Antibody variants against a PadR family regulator

The target is a PadR family DNA-binding transcriptional regulator from Bacteroidota: MAISNELFKGTLQTIILHLLSENERMYGYEITQKVKSVTQGELLLKEGALYPALHKLEAAGLLETSTEIVDNRLRKYYALSKDGKAEVLNKLQEARDFIQNLQLLLNLKPSY

The starting antibody Fv has a heavy chain (HC) and a light chain (LC), each numbered sequentially: VH: QVQLQESGPGLVKPSETLSLTCTVSGFSVSSYVNHWVRQAPGKGLEWLGVIITSGGTVYNTPFTSRLTISVDTSKNQFSLKLSSVTAADTAVYYCARGWETYFDHWGQGTLVTVSS VL: EIVLTQSPDFQSVTPKEKVTITCRASQSVLRDLHWYQQKPDQSPKLLIKFAKILDSGIPSRFSGSGSGTDFTLTINSLEAEDAATYYCQQTDILPWTFGQGTKLEIK

Predicted complex (target, then binder):
């Protein structure tokens, strides 16, 4: 659904930063599997959305990357930079504020 | 302005060592994954090997005994040495940078001919 | 090692036709399959990454599909500048490998 895709894209950076705040480092496939697991399959994060978001966060200086060879595979790992660790709290606060304002605008609580 | 440029002798005698250098700009050689690829005249692309950010290397199976890839971070370069060359090693040699997996930037290539 | 077999090896094509090139892997490479275009006397150029994501600046007439072992590159209205050799590459398992190439020429 186009509307649900737009809502998901709007929060994807916050989701990535949060997952990396809870895990020392992750490679792209791990991120997709964690999103699937946490949401019990309701949200499926695909490469077409994931990698542009990772590139944008890395370009903004919020991620650090490293490479390793594991079982004949080249893995690129993502971790929060120092700035990324500081930004997570700001992003989570923005998300809370947005959800609260959206609930008010859409009258999603009947007792209002 | 990511650029890669191969350099080295265009002619190498049989049984000697082919030595090439890739000079990179627009990124640090130590921050990316760097590859060598070759292409014999009229033939397809052949992956030779990789050096990763830790300095670890992996070589394609036919080259494990003859190939060395190394990095010089102070000059922002990585290099290829291929020992005991024969006419079968005549090719255009490319250096390439990896974005995670695929090669997003390639050098322009340099022809190395192994004389008969 | 993983062998990539492209089909066809060579195709003579007419402008504005739809062209399909296939790449079959000897075992699953998931979606770690990429496509390159190489024109005569030039370095390869990345077209498609992860089977179906167009690289920046690549015309929308190019598309890719597939996963696992069977992959397809499609050119949906061939232009004269698309005459080139096309290679698939897998990057799932080291050593990384390329397909043998598919050469497209204009009739």
């Amino acid at each position: 659904m186009a509307i649900s895709n737009e809502l998901f894209k709007g929060t994807l950076q916050t989701i990535i930063l949060h997952l990396l705040s809870e895990n020392e480092r992750m490679y792209g496939y791990e991120i997709t599997q964690k999103v699937k697991s946490v949401t019990q399959g309701e949200l499926l994060l695909k490469e077409g959305a994931l990698y542009p978001a990772l590139h944008k966060l890395e370009a903004a200086g919020l991620l650090e990357t490293s490479t390793e060879i594991v079982d004949n595979r080249l893995r690129k790992y993502y971790a929060l930079s120092k700035d990324g660790k500081a930004e997570v709290l700001n992003k989570l606060q923005e998300a809370r504020d947005f959800i609260q304002n959206l609930q008010l605008l859409l009258n999603l609580k009947p007792s209002y | 302005q990511v650029q890669l440029q191969e350099s080295g002798p265009g002619l190498v005698k049989p049984s000697e060592t082919l030595s090439l250098t890739c000079t990179v700009s627009g990124f640090s050689v130590s921050s990316y994954v760097n590859h060598w690829v070759r292409q014999a005249p009229g033939k397809g692309l052949e992956w030779l090997g990789v050096i990763i950010t830790s300095g670890g290397t992996v070589y394609n199976t036919p080259f494990t005994s003859r190939l060395t890839i190394s990095v010089d971070t102070s000059k922002n370069q990585f290099s290829l040495k291929l020992s005991s060359v024969t006419a079968a090693d005549t090719a255009v040699y490319y250096c390439a940078r990896g974005w995670e997996t695929y090669f997003d930037h390639w050098g322009q290539g340099t022809l190395v001919t192994v004389s008969s | 090692e993983i062998v990539l077999t492209q089909s066809p090896d060579f195709q003579s094509v007419t402008p504005k036709e739809k062209v399909t090139i296939t790449c079959r892997a000897s075992q699953s490479v998931l979606r770690d399959l990429h496509w390159y275009q190489q024109k005569p006397d030039q370095s390869p150029k990345l077209l498609i990454k992860f089977a179906k994501i167009l690289d920046s600046g690549i015309p929308s007439r190019f598309s890719g599909s597939g996963s696992g072992t069977d992959f397809t590159l499609t050119i949906n209205s061939l232009e004269a500048e698309d005459a080139a050799t096309y290679y698939c590459q897998q990057t799932d398992i080291l050593p990384w490998t390329f397909g043998q190439g598919t050469k497209l020429e204009i009739k």

All structures and binding effects here, however plausible, are computed predictions, not measurements.

Candidate 1 makes two HC swaps, T to I at position 53 and Y to T at position 102. HC T53 hydrogen-bonds to target T67, while HC Y102 makes no stable contact. Predicted binding is about the same, so the starting design remains the baseline. Neither new residue engages the target, though HC E100 gains a salt bridge to target K76. The lost bonds seem dispensable or compensated.

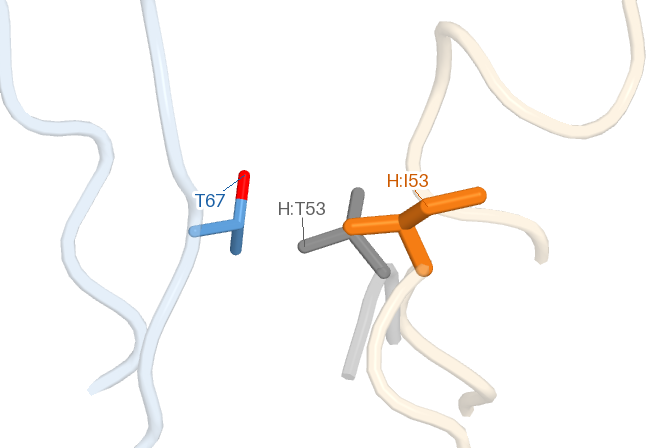
HC T to I at position 53 near target T67, with the old side chain gray, the new one orange and the target blue. Here and below, any dashes link polar atoms that lie close in one sampled model; only those that persist from model to model count as bonds in the text.

Candidate 2 combines HC I to Y at position 52 with LC R to H at position 31. The isoleucine lies against target strand residues T67, E68, I69 and L74, and the arginine pairs with target E47. Predicted binding is far weaker. No reliable pose emerges, so crowding by tyrosine and loss of the salt bridge are only possible explanations.

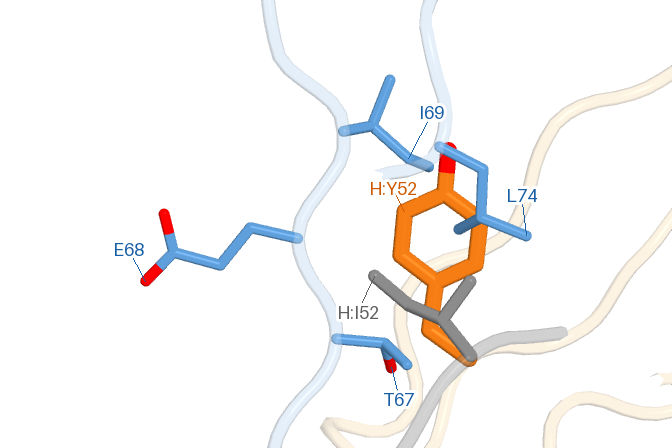
HC I to Y at position 52, overlaid on the earlier pose, with target T67, E68, I69 and L74.

In candidate 3, HC I to Y at position 52 comes with HC E to W at position 100. Besides the isoleucine's strand contacts, this involves a glutamate that touches target Y51 and K76 and hydrogen-bonds to Y78. The modelled interface deteriorates sharply. The binder cannot be placed with confidence, and either aromatic ring may be too bulky.

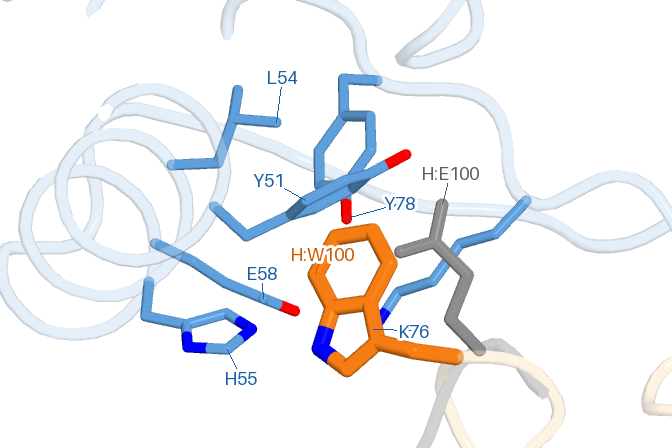
HC E to W at position 100, overlaid on the earlier pose, with target Y51, H55, K76 and Y78.

Candidate 4 swaps LC I to G at position 93, where isoleucine rests against target R73. Predicted binding weakens. Glycine only grazes target N72, and new backbone hydrogen bonds elsewhere apparently cannot replace the side chain's packing.

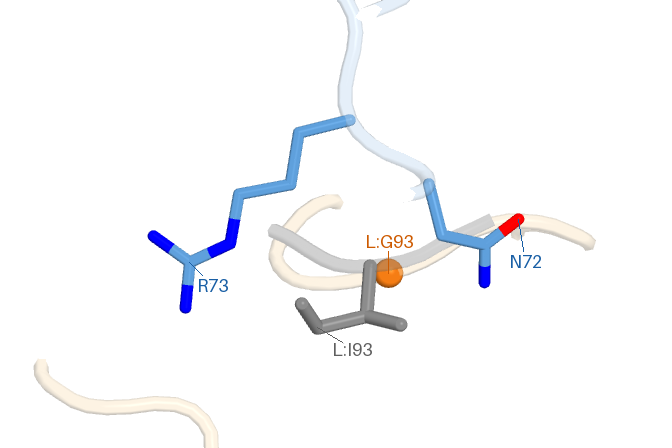
LC I to G at position 93, with target N72 and R73.

Candidate 5 swaps LC F to R at position 50, replacing a ring that contacts target helix residue Y51. Predicted binding hardly moves, and the swap is not kept. Arginine still lies against Y51 and adds a salt bridge to target E47, perhaps an even trade for aromatic packing.

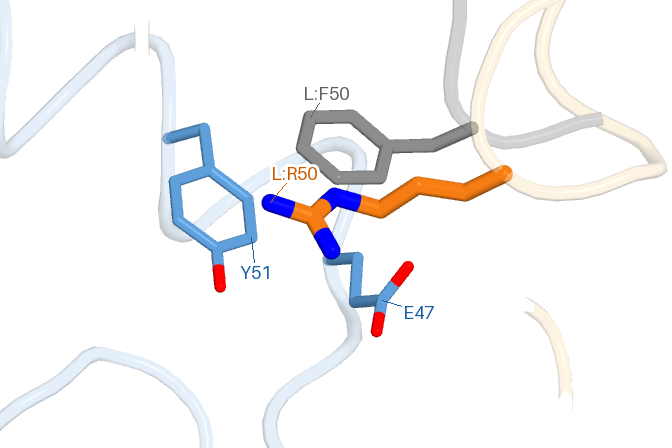
LC F to R at position 50, with target E47 and Y51.

Candidate 6 carries HC I to P at position 52 and LC D to P at position 92. The isoleucine covers the target strands, and the aspartate forms a salt bridge with target R73. The modelled interface deteriorates. HC P52 reaches only target T67, and LC P92 just brushes N72 and R73. Lost packing and lost charge pairing could both contribute.

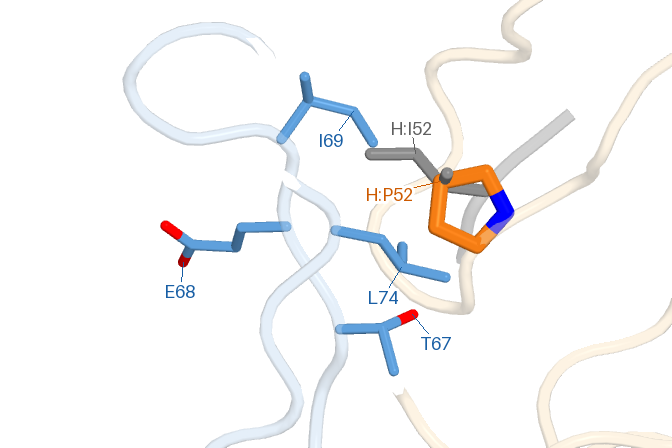
HC I to P at position 52, with target T67, E68, I69 and L74.

Candidate 7 has two LC swaps, D to Q at position 92 and L to E at position 94. The aspartate pairs with target R73, while the leucine contacts target I69 and N72 and shares a backbone hydrogen bond with N72. The result is much weaker predicted binding, with no dependable pose. Removing a salt bridge and placing a charge beside hydrophobic I69 are both plausible costs.

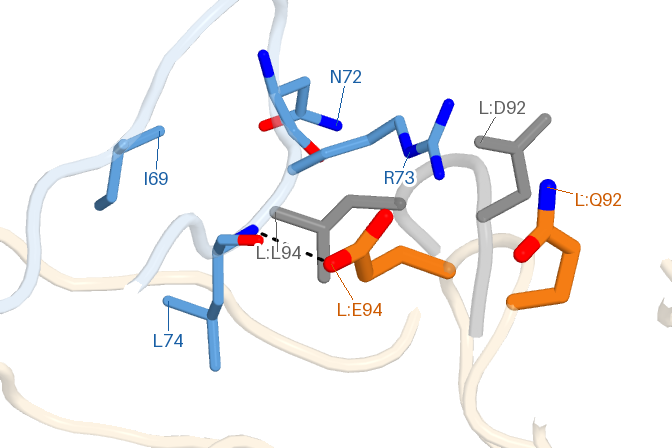
LC D to Q at position 92 and L to E at position 94, with target I69, N72, R73 and L74.

Candidate 8 swaps HC W to E at position 99, where tryptophan leans on target helix residue H55. Predicted binding is stronger, and this becomes the baseline. Glutamate keeps that contact and adds hydrogen bonds to H55 and, through its backbone, to target K76. These polar interactions seem to outweigh the like charge of nearby target E58.

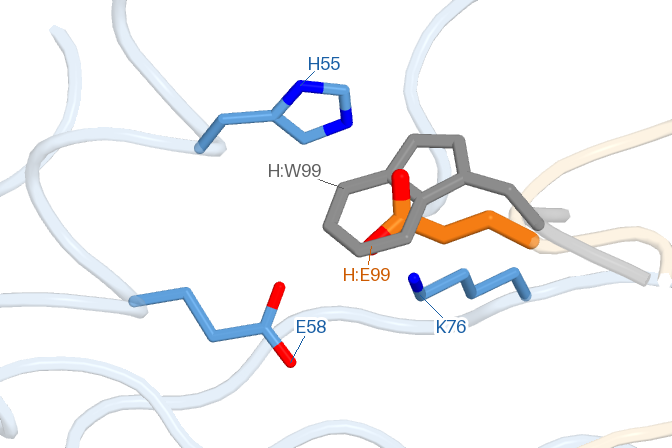
HC W to E at position 99, with target H55, E58 and K76.

Candidate 9 swaps LC I to T at position 53, which sits against target E47 and G48. Predicted binding is essentially unchanged, so the baseline stands. Threonine merely skims G48, suggesting that the isoleucine's packing contributes little.

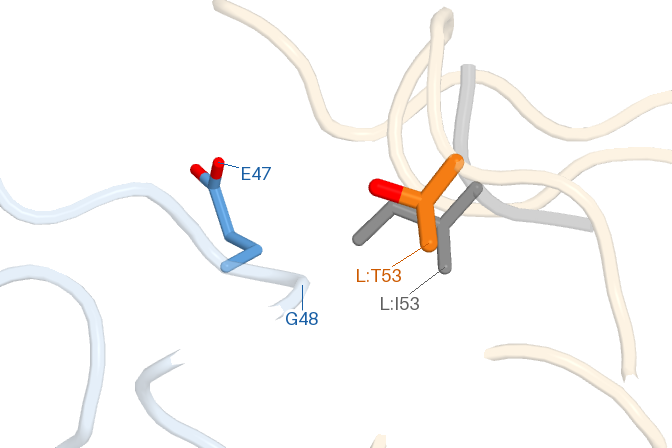
LC I to T at position 53, with target E47 and G48.

Candidate 10 swaps HC I to M at position 52, which in this baseline touches target T67, E68 and I69. The modelled interface deteriorates. Methionine contacts T67, I69 and L74, while the HC E100 hydrogen bond moves from target Y78 to Y51. Hydrophobicity alone seems insufficient, and branched isoleucine may fit better than a flexible chain.

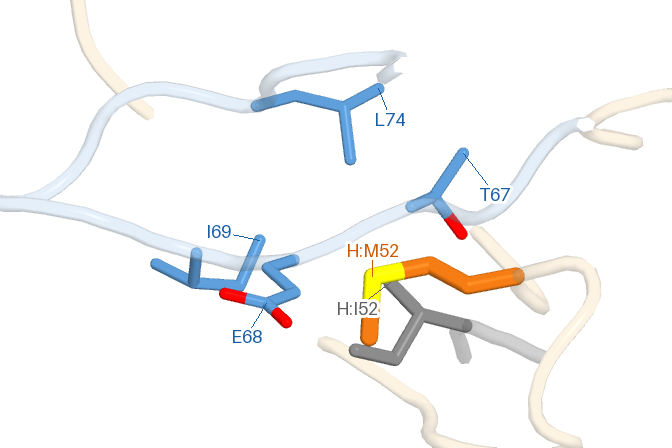
HC I to M at position 52, with target T67, E68, I69 and L74.

Candidate 11 combines HC G to A at position 98 with HC E to L at position 99. The glycine has no lasting contact, and the glutamate bonds to target H55 and K76 near E58. The modelled interface improves, and both swaps enter the baseline. Alanine stays off the target, leucine rests on H55, and HC E100 gains a hydrogen bond to H55 and a salt bridge to K76. HC I52 also regains target L74. Reduced repulsion or a steadier loop could be responsible.

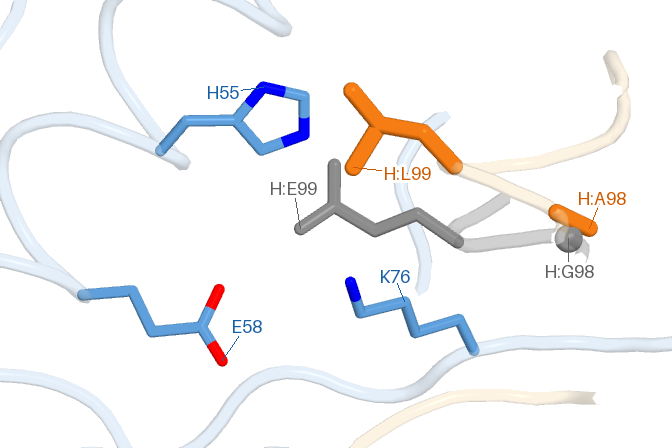
HC G to A at position 98 and E to L at position 99, with target H55, E58 and K76.

Candidate 12 pairs HC I to S at position 52 with LC L to E at position 94. Both original residues touch target I69, the first also covering the neighboring strand surface and the second reaching N72. Predicted binding is far weaker. The pose is uncertain, but polar replacements would probably strip I69 of hydrophobic partners.

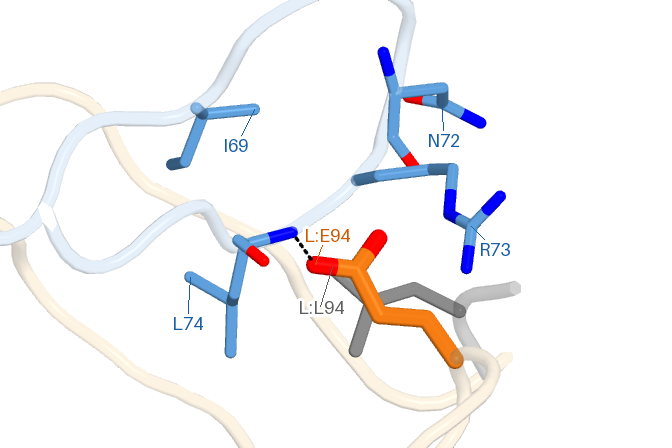
LC L to E at position 94, with target I69, N72, R73 and L74.

Candidate 13 makes the LC swaps I to Y at position 93 and L to W at position 94. The isoleucine meets target R73, and the leucine meets I69 and N72. The modelled interface deteriorates greatly. No trustworthy pose is found, possibly because the large rings cannot fit beside the target loop.

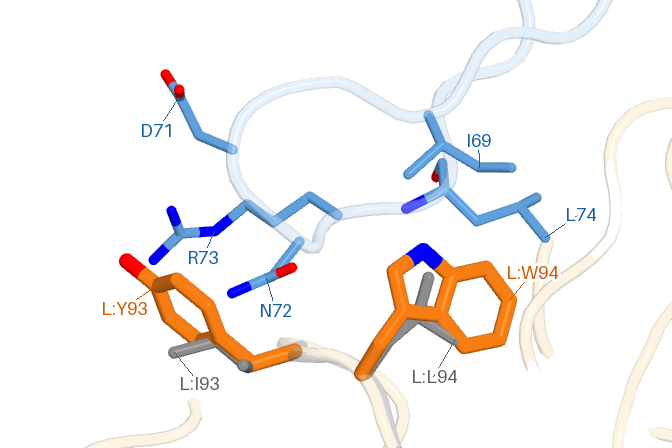
LC I to Y at position 93 and L to W at position 94, overlaid on the earlier pose, with target I69, D71, N72, R73 and L74.

Candidate 14 carries LC R to Y at position 31 and LC I to D at position 93. The arginine forms a salt bridge with target E47, and the isoleucine contacts R73. Predicted binding comes out weaker. Tyrosine scarcely reaches target Y29 and E47, aspartate hydrogen-bonds to N72, and LC L94 leaves I69. The new bonds probably fail to repay the lost salt bridge and packing.

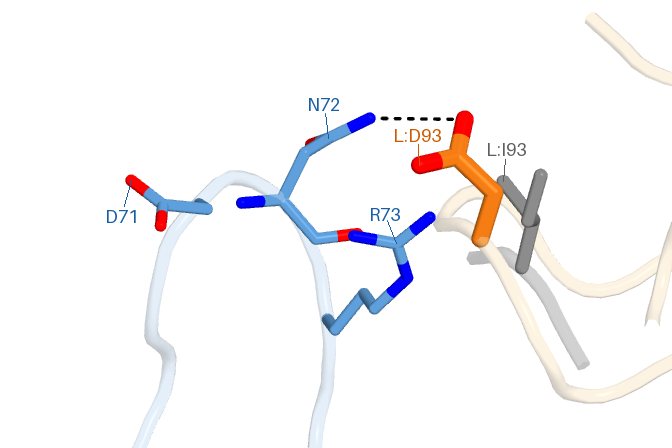
LC I to D at position 93, with target D71, N72 and R73.

Candidate 15 swaps HC L to E at position 99 and LC K to S at position 52. The leucine touches target H55, while the lysine has no stable partner on the target. Stronger predicted binding makes this the baseline. Glutamate retains H55 and now forms a salt bridge with target K76, which may help. Yet this design differs from candidate 8 only by HC A98 and LC S52, neither in steady contact, so indirect effects probably matter too.

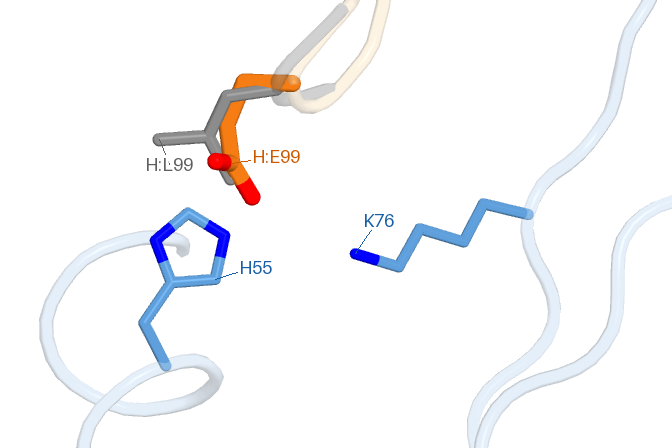
HC L to E at position 99, with target H55 and K76.

Candidate 16 swaps LC L to Y at position 94, where leucine nestles against target I69 and N72. Predicted binding is much weaker. Tyrosine keeps those contacts and the backbone bond, and reaches target L74, which HC I52 loses. The ring may crowd that neighbor, though the contacts do not explain so large a drop.

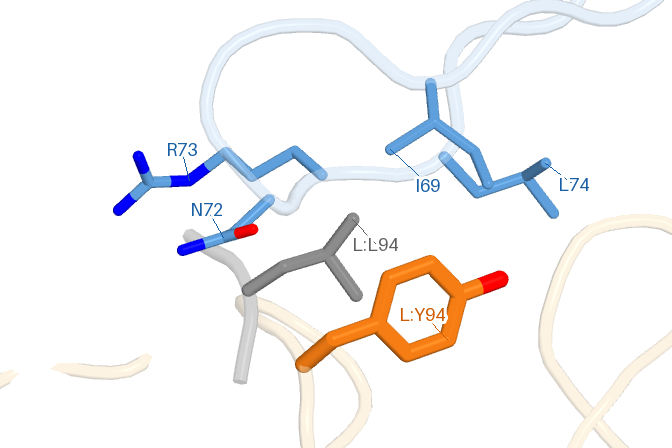
LC L to Y at position 94, with target I69, N72, R73 and L74.

Candidate 17 combines LC L to I at position 30 with LC L to N at position 94. The first leucine touches target Y29, and the second touches I69 and N72. The modelled interface deteriorates severely. Isoleucine preserves the Y29 contact, whereas asparagine holds N72 but loses I69, and HC E100 loses its salt bridge to target K76. Position 94 is the likelier cause, though it is not isolated here.

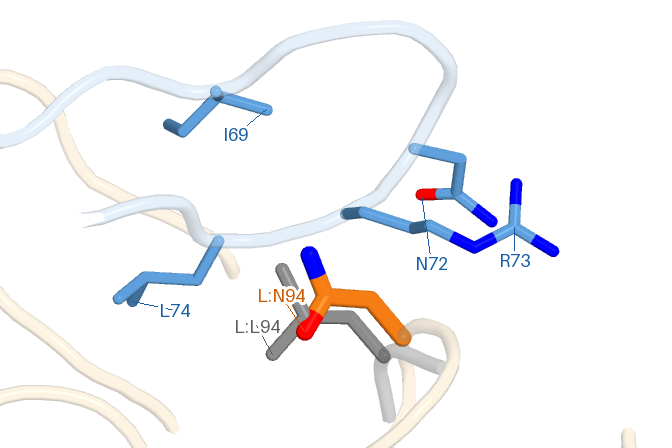
LC L to N at position 94, with target I69, N72, R73 and L74.

Candidate 18 has LC I to T at position 53 and LC I to L at position 93. The first isoleucine contacts target E47 and G48, and the second contacts R73. Predicted binding strengthens, and both swaps are kept. Threonine sits on G48, leucine spans N72 and R73, and LC D92 adds a backbone hydrogen bond to R73. Since the threonine swap alone is neutral on an earlier baseline, leucine's fit probably explains the gain.

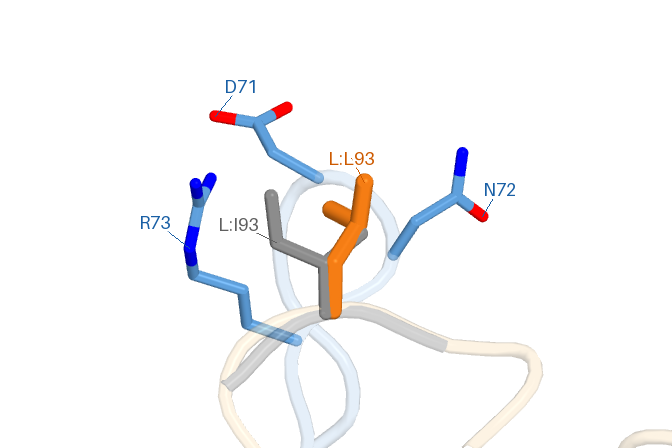
LC I to L at position 93, with target D71, N72 and R73.

Candidate 18 is the best design overall, with a confidently modelled interface and far stronger predicted binding than the start. It carries HC A98 and E99 and LC S52, T53 and L93.

Its sequence is: VH: QVQLQESGPGLVKPSETLSLTCTVSGFSVSSYVNHWVRQAPGKGLEWLGVIITSGGTVYNTPFTSRLTISVDTSKNQFSLKLSSVTAADTAVYYCARAEETYFDHWGQGTLVTVSS VL: EIVLTQSPDFQSVTPKEKVTITCRASQSVLRDLHWYQQKPDQSPKLLIKFASTLDSGIPSRFSGSGSGTDFTLTINSLEAEDAATYYCQQTDLLPWTFGQGTKLEIK

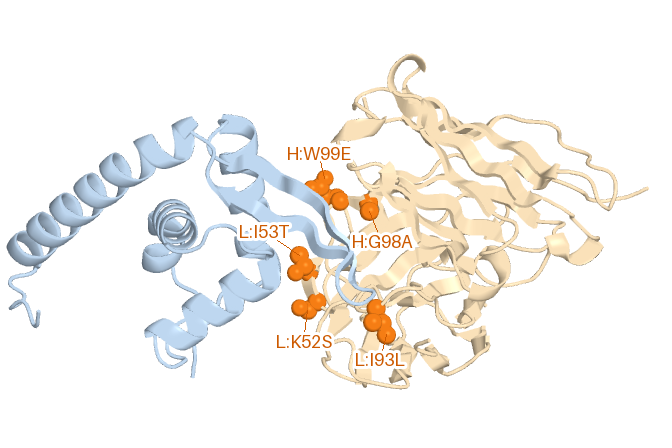
The final complex, with the target pale blue, the binder pale orange and side chains that differ from the start as orange spheres.

Against this target, the predictions favor medium-sized, branched hydrophobic residues over the strands and loop from T67 to L74. Isoleucine is preferred at HC 52 and leucine at LC 94, both meeting target I69, and leucine appears to suit LC 93 beside N72 and R73. Around this patch, the predictions favor complementary charges: HC E99 and E100 facing target H55 and K76, LC D92 facing R73, and LC R31 facing E47. HC 53 and LC 50 and 53 tolerate the alternatives tried.

The predictions disfavor glycine at LC 93, methionine at HC 52 and especially tyrosine at LC 94. Every other candidate that alters HC 52 or LC 94, whether with an aromatic, polar, charged or proline residue, also has weaker predicted binding, although accompanying swaps may share the blame.